User: The target is a PepSY domain-containing protein.

Target sequence: MFGRRAWEPAIATILLVHIKRVSSDGLTPTREWSADVTRADGSVRRAKIDEPRWVTDFWPPDAGAVVKVEVDPRTGAVRFDVKNDPQLSLRGQEKLRAEQFKRSLDD

Starting antibody Fv, numbered sequentially along each chain: VH: QVELVQSGAEVKKPGESLKISCKGSGYDLTYYWVGWVRQAPGKGLEWMGEIWLDTEDEEYSPSFQGQVTISADKSISTAYLQWSSLKASDTAMYYCARPMEKKPGFAYWGQGTLVTVSS VL: DIALTQPASVSGSPGQSITISCTGTSSDFEDSGYVSWYQQHPGKAPKLMIYEFKKRPSGVSNRFSGSKSGNTASLTISGLQAEDEADYYCSSYVEDDDMWVFGGGTKLTVL

Backbone model:
């Protein structure tokens, strides 16, 4: 009960992505996104979404993408729902591209 | 040798304030979450909270929310843990710790700051 | 209310293998890959032995291995040596709450 967050599902339409910083070796960018976030009640709020802290199977969405997110109703914080959106996952992208390739062979 | 250097041991009385520090030795903590971990004498490890030095975004364990203040000064690569009014039950070893970049686990620990609160 | 339960103590003889368990109280722990294990000798800071439930950081002996099945993570120490006598803590990162939780610790005695 204490300190627990009740994350609510929502949808984000990605507006912009920019590089917030680059690692000390110059090879690893850290990104942030601006998005219009639509909650279950239909309300829309512009919000910043930060890169996931620990998830290494993350595929960064481009501007124009419509992706699943979660909102903390207590704070308004928004995070990507990588578990439930294959567009946001490296493994998910591999599966989607493999299915697209299979369908292209069917003409 | 030690990547995180903490301030020295403290002997305090109940009701006094205290601020202890944790500094990155020879490197910049700006883009790390720095955590604070308490260990009462003869007891286990308790995570108290953490701070992202760049933005000073803070997270607290529910057990410590409102009991301590975590803060930082990124210009000197330093995180702080602060009490406004110490209690005898605050007697403990206090560690700062940080993970490897993007890997979940506290790979780097300070040497600890022993805080003794007695009348 | 996430809690990690460890046995208070375990013991073994030199050369044996021992396993220390860490059991979570919620389904969030069952799905979590963010389990870590720490060794702490008396008077010293903890040392990271395992992260992501099974990975060893550089410099940690391959005698230490981690696994996880369901709501139980395990640390196994093979070829037990006198210097392995220490306190061992599991920990998990709780992604939904942005917090870490430690287990109560296990005292390993080498007989």
């Amino acid at each position: 009960m204490f300190g627990r967050r009740a994350w609510e599902p929502a949808i984000a339409t990605i507006l912009l992505v920019h590089i917030k910083r680059v690692s000390s070796d110059g090879l690893t960018p850290t990104r942030e996104w601006s998005a219009d976030v639509t909650r279950a009640d239909g309300s829309v709020r512009r919000a910043k979404i930060d890169e996931p802290r620990w998830v290494t199977d993350f595929w960064p969405p481009d501007a124009g993408a419509v992706v699943k997110v979660e909102v903390d109703p207590r704070t308004g914080a928004v995070r990507f729902d990588v578990k439930n959106d294959p567009q946001l996952s490296l493994r998910g992208q591999e599966k989607l591209r493999a299915e697209q390739f299979k369908r292209s062979l069917d003409d | 040798q030690v990547e995180l250097v903490q301030s020295g041991a403290e002997v305090k009385k109940p009701g006094e304030s205290l601020k202890i520090s944790c500094k990155g030795s020879g490197y910049d903590l700006t883009y790390y979450w720095v955590g604070w971990v308490r260990q009462a004498p003869g007891k286990g490890l308790e995570w108290m909270g953490e701070i992202w030095l760049d933005t000073e975004d803070e997270e607290y364990s529910p057990s410590f929310q409102g009991q301590v203040t975590i803060s930082a000064d990124k210009s000197i690569s330093t995180a702080y843990l602060q009490w406004s009014s110490l209690k005898a039950s605050d007697t403990a070893m206090y560690y700062c710790a940080r993970p490897m970049e993007k890997k979940p686990g506290f790979a780097y620990w300070g040497q600890g700051t022993l805080v003794t609160v007695s009348s | 209310d996430i809690a990690l339960t460890q046995p208070a103590s375990v013991s073994g003889s030199p050369g044996q293998s021992i396993t220390i368990s860490c059991t979570g109280t919620s389904s969030d722990f069952e799905d979590s890959g963010y389990v870590s294990w720490y060794q702490q000798h008396p008077g010293k800071a903890p040392k990271l032995m395992i992260y992501e439930f099974k990975k060893r950081p550089s410099g940690v002996s391959n005698r230490f291995s981690g696994s996880k099945s369901g709501n139980t993570a395990s640390l196994t120490i093979s070829g037990l040596q006198a210097e392995d006598e220490a306190d061992y803590y599991c920990s998990s990162y709780v992604e939904d709450d942005d917090m870490w939780v430690f287990g109560g610790g296990t005292k390993l005695t080498v007989l």

Advisor: The structures and outcomes here are all computed predictions of the binding interface, not measurements.

User: The first candidate is heavy-chain M100S, where Met100 only grazes target Trp54. The claim is that it binds better than the starting design. Agree or disagree?

Advisor: Disagree; predicted binding is about equal, so the starting design remains the incumbent. Ser100 also grazes Trp54, suggesting that this side chain contributes little. Heavy-chain Lys102 gains hydrogen bonds to the backbone of target Pro52 and Arg53, without evident benefit.

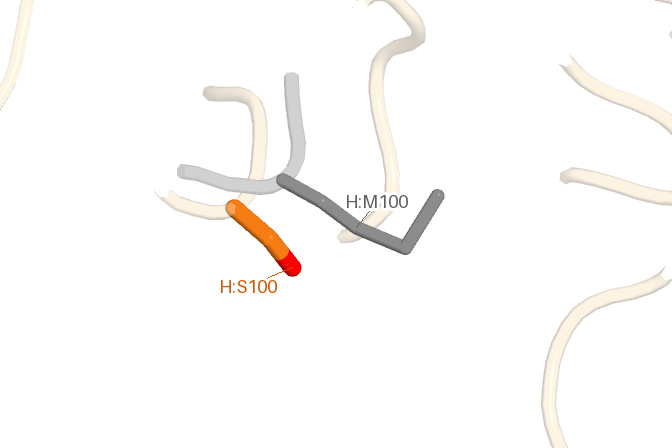
Heavy-chain M100S, with the old side chain gray and the new one orange; target residues, blue in close-ups, are too distant to appear here. Dashes in these pictures mark polar contacts in a single prediction; some don't hold up in repeat predictions, and the text doesn't count them.

User: Light-chain Asp98 rests against target Arg5 and forms a salt bridge with it. Is D98A favourable?

Advisor: It is predicted to be neutral, and the incumbent stays. Ala98 hardly reaches Arg5, so the salt bridge appears dispensable.

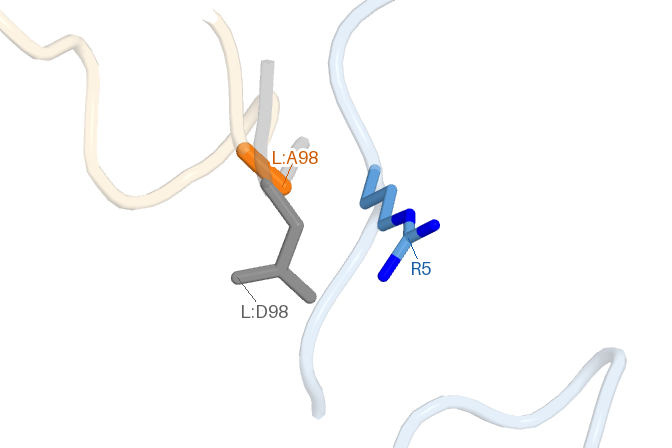
Light-chain D98A beside target Arg5.

User: How does light-chain D98N, at that same salt bridge, change affinity?

Advisor: Predicted affinity is about unchanged, so Asp98 stays. Asn98 keeps a similar shape without the charge and only brushes target Arg5. The ion pair may do little more than repay the cost of shedding water.

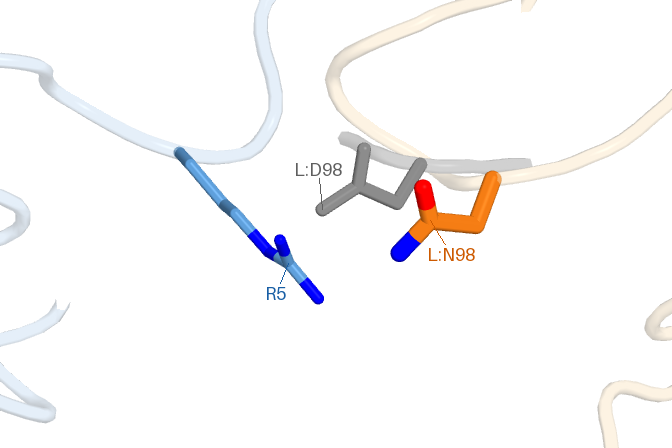
Light-chain D98N beside target Arg5.

User: Heavy-chain Pro104, in CDR-H3, lies against target Trp54. Does P104A improve affinity?

Advisor: No, predicted affinity drops sharply, and the edit is discarded. No reliable bound arrangement emerges. Proline may both fit the indole ring and hold the loop in shape.

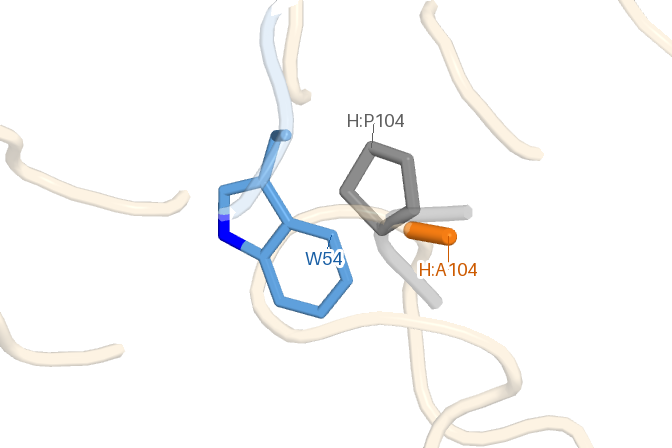
Heavy-chain P104A laid onto the incumbent's pose, with target Trp54.

User: Heavy-chain Trp52 skims target Arg21. Light-chain Asp96 forms a salt bridge with target Arg79 and meets target Trp7 through packing and a backbone hydrogen bond. What does heavy-chain W52Q + light-chain D96N do to the complex?

Advisor: It is predicted to strengthen it, and becomes the incumbent. Gln52 still skims Arg21, while heavy-chain Asp54 now packs there. Asn96 keeps the backbone bond to Trp7 and adds a hydrogen bond to target Arg5's backbone, but gives up the packing and salt bridge. Light-chain Tyr93 loses its hydrogen bond to target Arg53. Removing an underused bulky ring or adding the new bond could help, but neither edit can be credited alone.

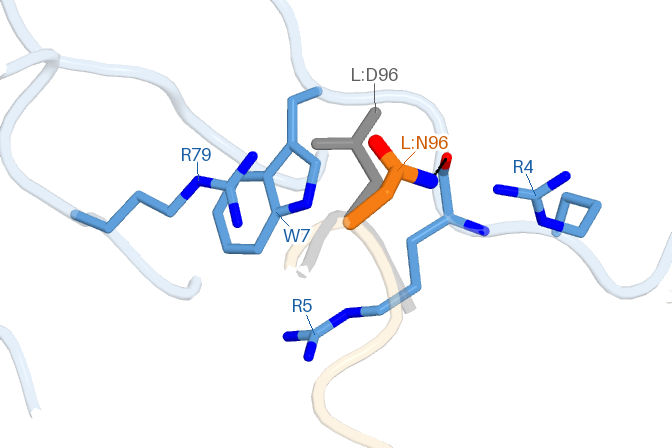
Light-chain D96N with target Arg4, Arg5, Trp7 and Arg79.

User: Heavy-chain P104L replaces the proline against target Trp54 with a larger hydrophobic residue. Is it worth pursuing?

Advisor: No, predicted binding is far worse than the incumbent's, and the candidate cannot be placed confidently. With alanine and leucine both failing, proline's ring shape or backbone restraint probably matters more than hydrophobicity alone.

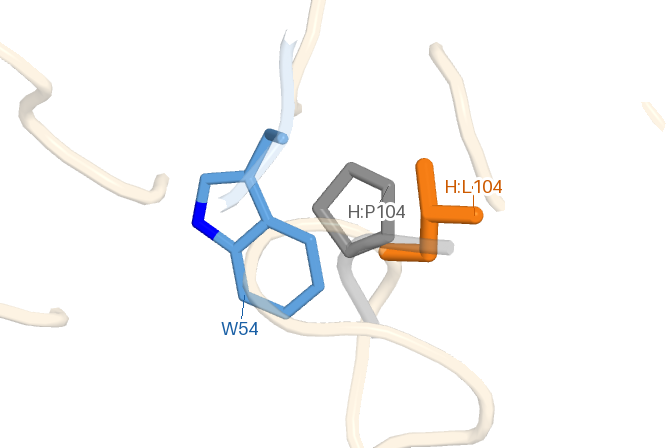
Heavy-chain P104L laid onto the incumbent's pose, with target Trp54.

User: Heavy-chain Thr55, in CDR-H2, scarcely reaches target Lys20. The claim is that T55Y beats the incumbent. Agree or disagree?

Advisor: Agree, it is predicted to bind better and is carried forward. Tyr55 packs against Lys20, plausibly because its broad ring can reach the lysine's hydrocarbon stem. Target Arg21 also gains a salt bridge from heavy-chain Asp28 and hydrogen bonds from heavy-chain Thr30, so some benefit may be indirect.

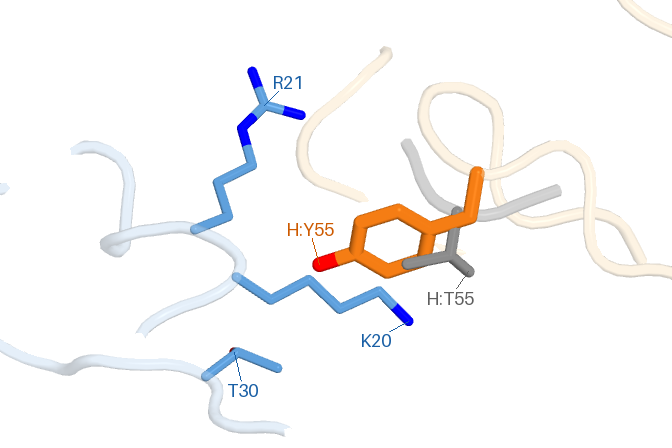
Heavy-chain T55Y with target Lys20, Arg21 and Thr30.

User: Heavy-chain Tyr31 lies across target Arg21, Ser23 and Ser24. Heavy-chain Glu101 touches Ser23 and hydrogen-bonds to Ser24's side chain and backbone. Is Y31H + E101Y favourable?

Advisor: No, the prediction is unfavourable, and the incumbent stays. The binder shifts: His31 contacts target Ser23 and Thr28 and hydrogen-bonds to target Thr30, while Tyr101 merely brushes Thr28. Contacts form elsewhere, including heavy-chain Lys102 against target Thr56, but heavy-chain Thr30 loses its backbone bond to Arg21. A looser hold on Arg21 and Ser24 may be the cost, though the edits' shares are unresolved.

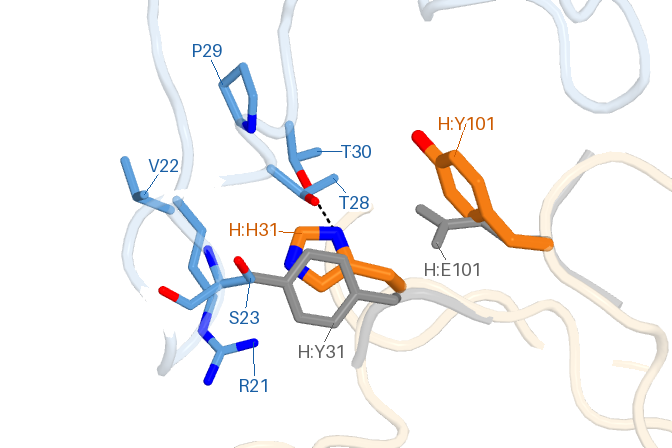
Heavy-chain Y31H + E101Y, with the old binder laid onto the new pose, near target Arg21, Ser23, Thr28 and Thr30.

User: How does heavy-chain Y31E alone, removing that same ring from target Arg21, Ser23 and Ser24, change affinity?

Advisor: It is predicted to lower it, so Tyr31 stays. Glu31 touches and hydrogen-bonds to Ser24 but no longer packs against Arg21 or Ser23. Heavy-chain Thr30 loses its backbone bond to Arg21, and heavy-chain Glu101 loses its Ser23 packing and its bond to Ser24's backbone. The tyrosine seems to support a network that new polar bonds cannot replace.

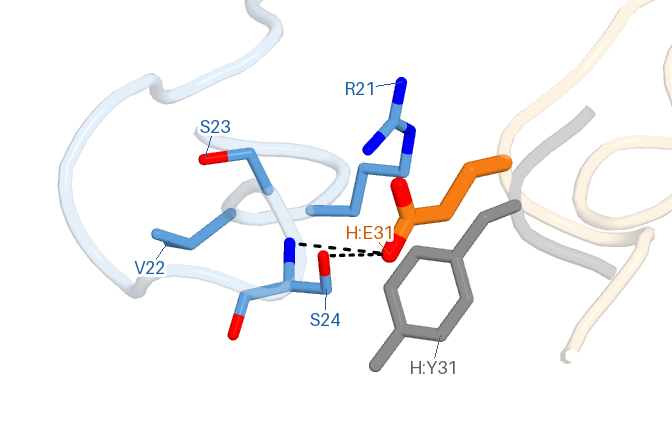
Heavy-chain Y31E with target Arg21, Val22, Ser23 and Ser24.

User: Heavy-chain Glu101 holds target Ser23 and Ser24, while light-chain Asn96 hydrogen-bonds to target Arg5 and Trp7. Does heavy-chain E101R + light-chain N96Q improve affinity?

Advisor: No, computed affinity drops, and neither edit is kept. Arg101 leaves the serines and only grazes target Thr28. Gln96 retains the bonds involving backbone but loses asparagine's additional bond to Trp7. Heavy-chain Asp54 and Tyr55 gain contacts, while heavy-chain Thr30 and Tyr31 lose some. Arginine cannot accept hydrogen bonds as glutamate does, a plausible cause that this pairing does not isolate.

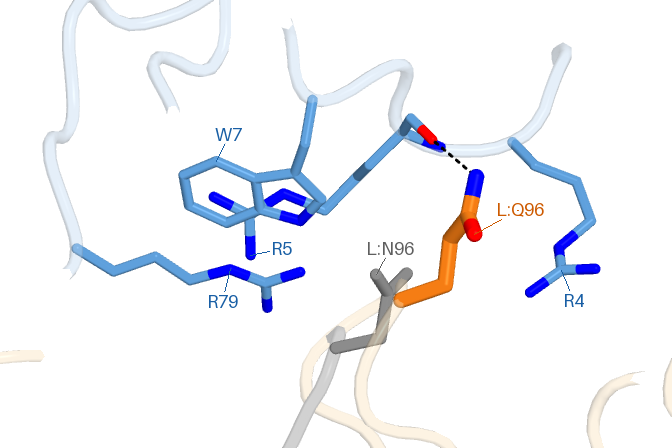
Light-chain N96Q with target Arg4, Arg5, Trp7 and Arg79.

User: Heavy-chain Asp54 packs and forms a salt bridge with target Arg21, and heavy-chain Pro99 sits against target Trp54. What does D54Y + P99D do to the complex?

Advisor: It strengthens the modelled complex and becomes the incumbent. Tyr54 packs against Arg21 without the salt bridge, Asp99 only skims target Arg53 and Trp54, and light-chain Asn96 loses a hydrogen bond to target Trp7. These contacts do not readily explain the gain. An aromatic face can suit arginine, and Asp99 adds negative charge near Arg53, but either explanation is conjecture.

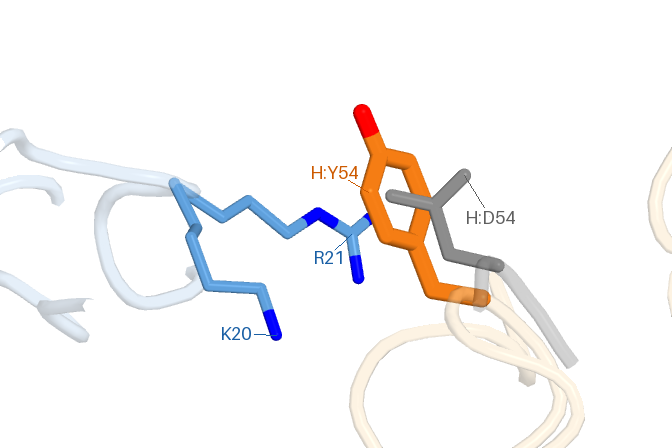
Heavy-chain D54Y with target Lys20 and Arg21.

User: Light-chain Glu95 hydrogen-bonds through its backbone to target Arg79. Is E95D worth pursuing?

Advisor: Not for binding, which is predicted to stay about the same, so Glu95 remains. Asp95 keeps the backbone bond and adds a salt bridge to Arg79, perhaps too exposed to water to add much.

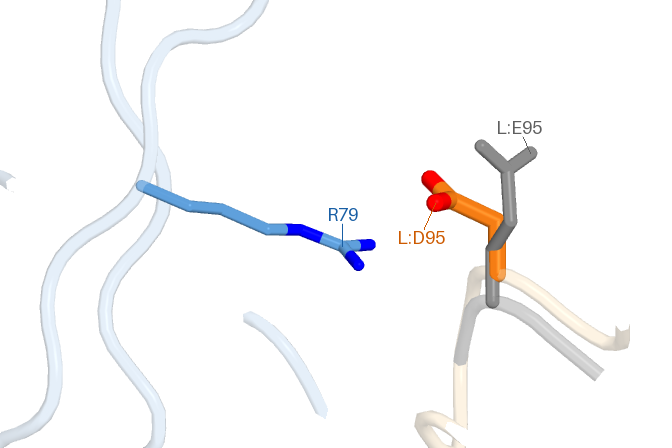
Light-chain E95D beside target Arg79.

User: Heavy-chain Tyr32 has no consistent target contact, and light-chain Asp28 forms a salt bridge with target Arg4. The claim is that heavy-chain Y32L + light-chain D28E binds better. Agree or disagree?

Advisor: Disagree; predicted binding is far worse, and the incumbent stands. There is no dependable pose from which to read contacts. Tyr32 may brace the binding loops, or the longer glutamate may fit poorly at Arg4.

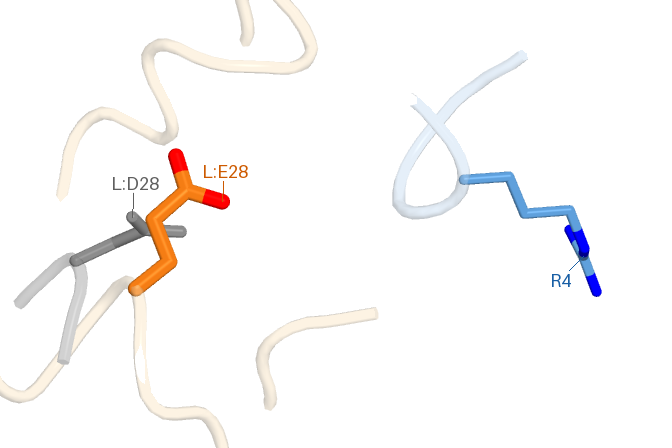
Light-chain D28E beside target Arg4.

User: Light-chain Asp97 packs and pairs its charge with target Arg4, and hydrogen-bonds to target Arg5's backbone. Is heavy-chain Y32S + light-chain D97E, again replacing the noncontacting tyrosine, favourable?

Advisor: No, it is predicted to be strongly unfavourable and is dropped, again without a trustworthy pose. Both candidates lacking Tyr32 fare badly, consistent with a structural role. However, each also lengthens an aspartate at Arg4, so the cause remains open.

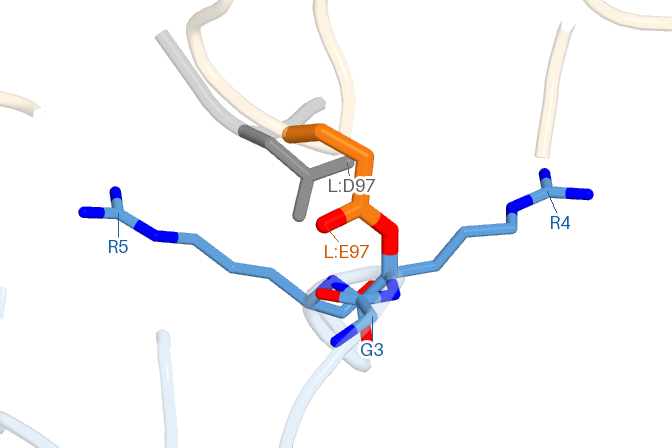
Light-chain D97E with target Gly3, Arg4 and Arg5.

User: Heavy-chain Tyr31 and Tyr54 both lie against target Arg21, with Tyr31 also covering target Ser23 and Ser24. How does Y31Q + Y54M change affinity?

Advisor: It is expected to lower it greatly, so both tyrosines stay. Gln31 only brushes target Arg21 and Val22, and Met54 makes no lasting contact. Heavy-chain Asp28 and Thr30 lose their bonds to Arg21, although heavy-chain Asp99 gains a salt bridge to target Arg53. The flexible replacements probably fail to hold Arg21 as the rings together do.

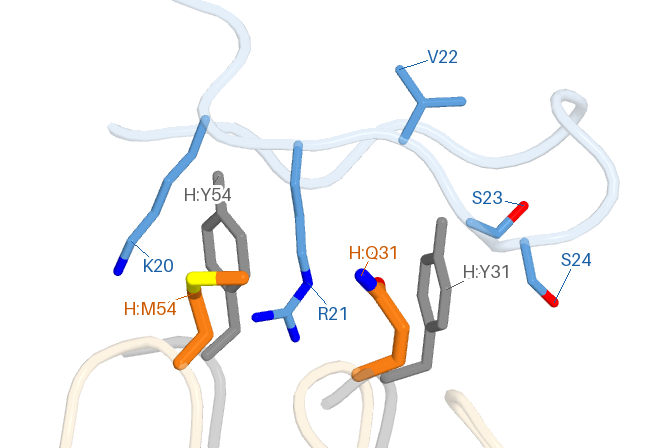
Heavy-chain Y31Q + Y54M with target Lys20 through Ser24.

User: Heavy-chain Tyr55 rests on target Lys20. Does Y55Q improve affinity?

Advisor: No, predicted affinity drops, and the incumbent stays. Gln55 contacts Lys20 and target Arg21, hydrogen-bonding to the latter. Heavy-chain Gln52 also packs against Arg21, and heavy-chain Asp57 and Asp99 gain salt bridges to target Lys20 and Arg53, respectively. Yet heavy-chain Asp28 and Thr30 lose their bonds to Arg21. Those bonds appear with tyrosine but with neither threonine nor glutamine, suggesting that the ring helps seat the neighbouring loop.

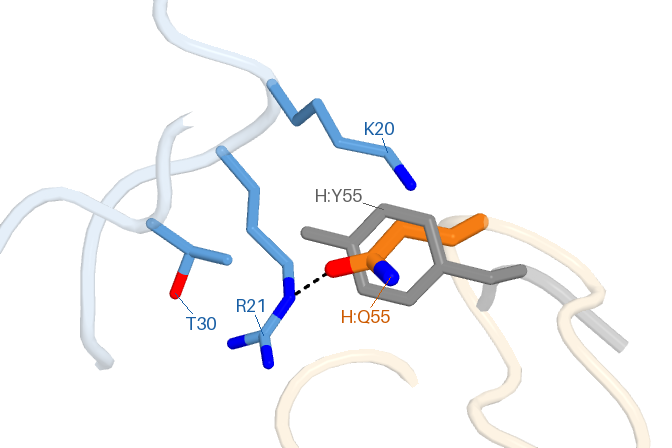
Heavy-chain Y55Q with target Lys20, Arg21 and Thr30.

User: Which design is best overall?

Advisor: The incumbent carrying heavy-chain W52Q + D54Y + T55Y + P99D and light-chain D96N. It is predicted to bind far better than the start, with moderate confidence in its modelled interface.

Final sequence: VH: QVELVQSGAEVKKPGESLKISCKGSGYDLTYYWVGWVRQAPGKGLEWMGEIQLYYEDEEYSPSFQGQVTISADKSISTAYLQWSSLKASDTAMYYCARDMEKKPGFAYWGQGTLVTVSS VL: DIALTQPASVSGSPGQSITISCTGTSSDFEDSGYVSWYQQHPGKAPKLMIYEFKKRPSGVSNRFSGSKSGNTASLTISGLQAEDEADYYCSSYVENDDMWVFGGGTKLTVL

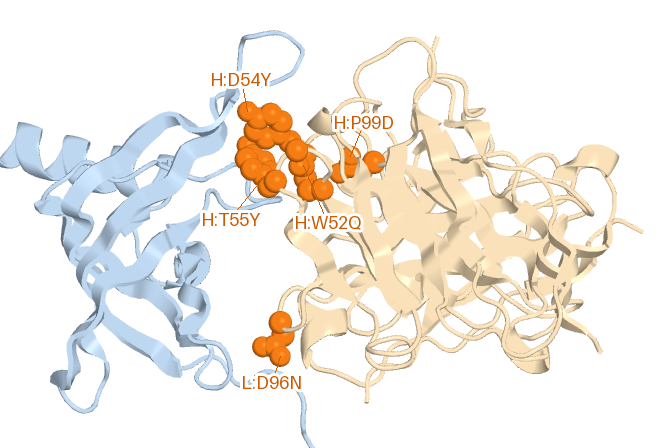
The whole final complex, with the target pale blue, the binder pale orange and side chains that differ from the start as orange spheres.

User: What does this target want from a binder?

Advisor: The predictions favour aromatic packing along target Lys20 to Ser24. Heavy-chain Tyr31 and Tyr55 have the clearest support, while heavy-chain Tyr54 is tested only in pairs. Around them, heavy-chain Asp28 and Thr30 supply polar partners for target Arg21, and heavy-chain Glu101 accepts hydrogen bonds from target Ser24.

At target Arg53 and Trp54, they favour keeping heavy-chain Pro104, accompanied by heavy-chain Trp33 and Glu50 and light-chain Tyr34 and Tyr93. Target Arg4, Arg5 and Trp7 meet short polar or acidic side chains at light-chain Asp28, Asn96 and Asp97.

The predictions argue against replacing that proline or trading the contacting heavy-chain tyrosines for flexible polar residues. Paired edits also suggest caution about removing heavy-chain Tyr32 or Glu101, or lengthening the aspartates at target Arg4. Heavy-chain position 100 and light-chain positions 95 and 98 tolerate the edits tried. Although this surface is rich in arginine, an extra salt bridge alone need not improve predicted binding; well-placed rings that preserve the surrounding hydrogen bonds appear to matter more.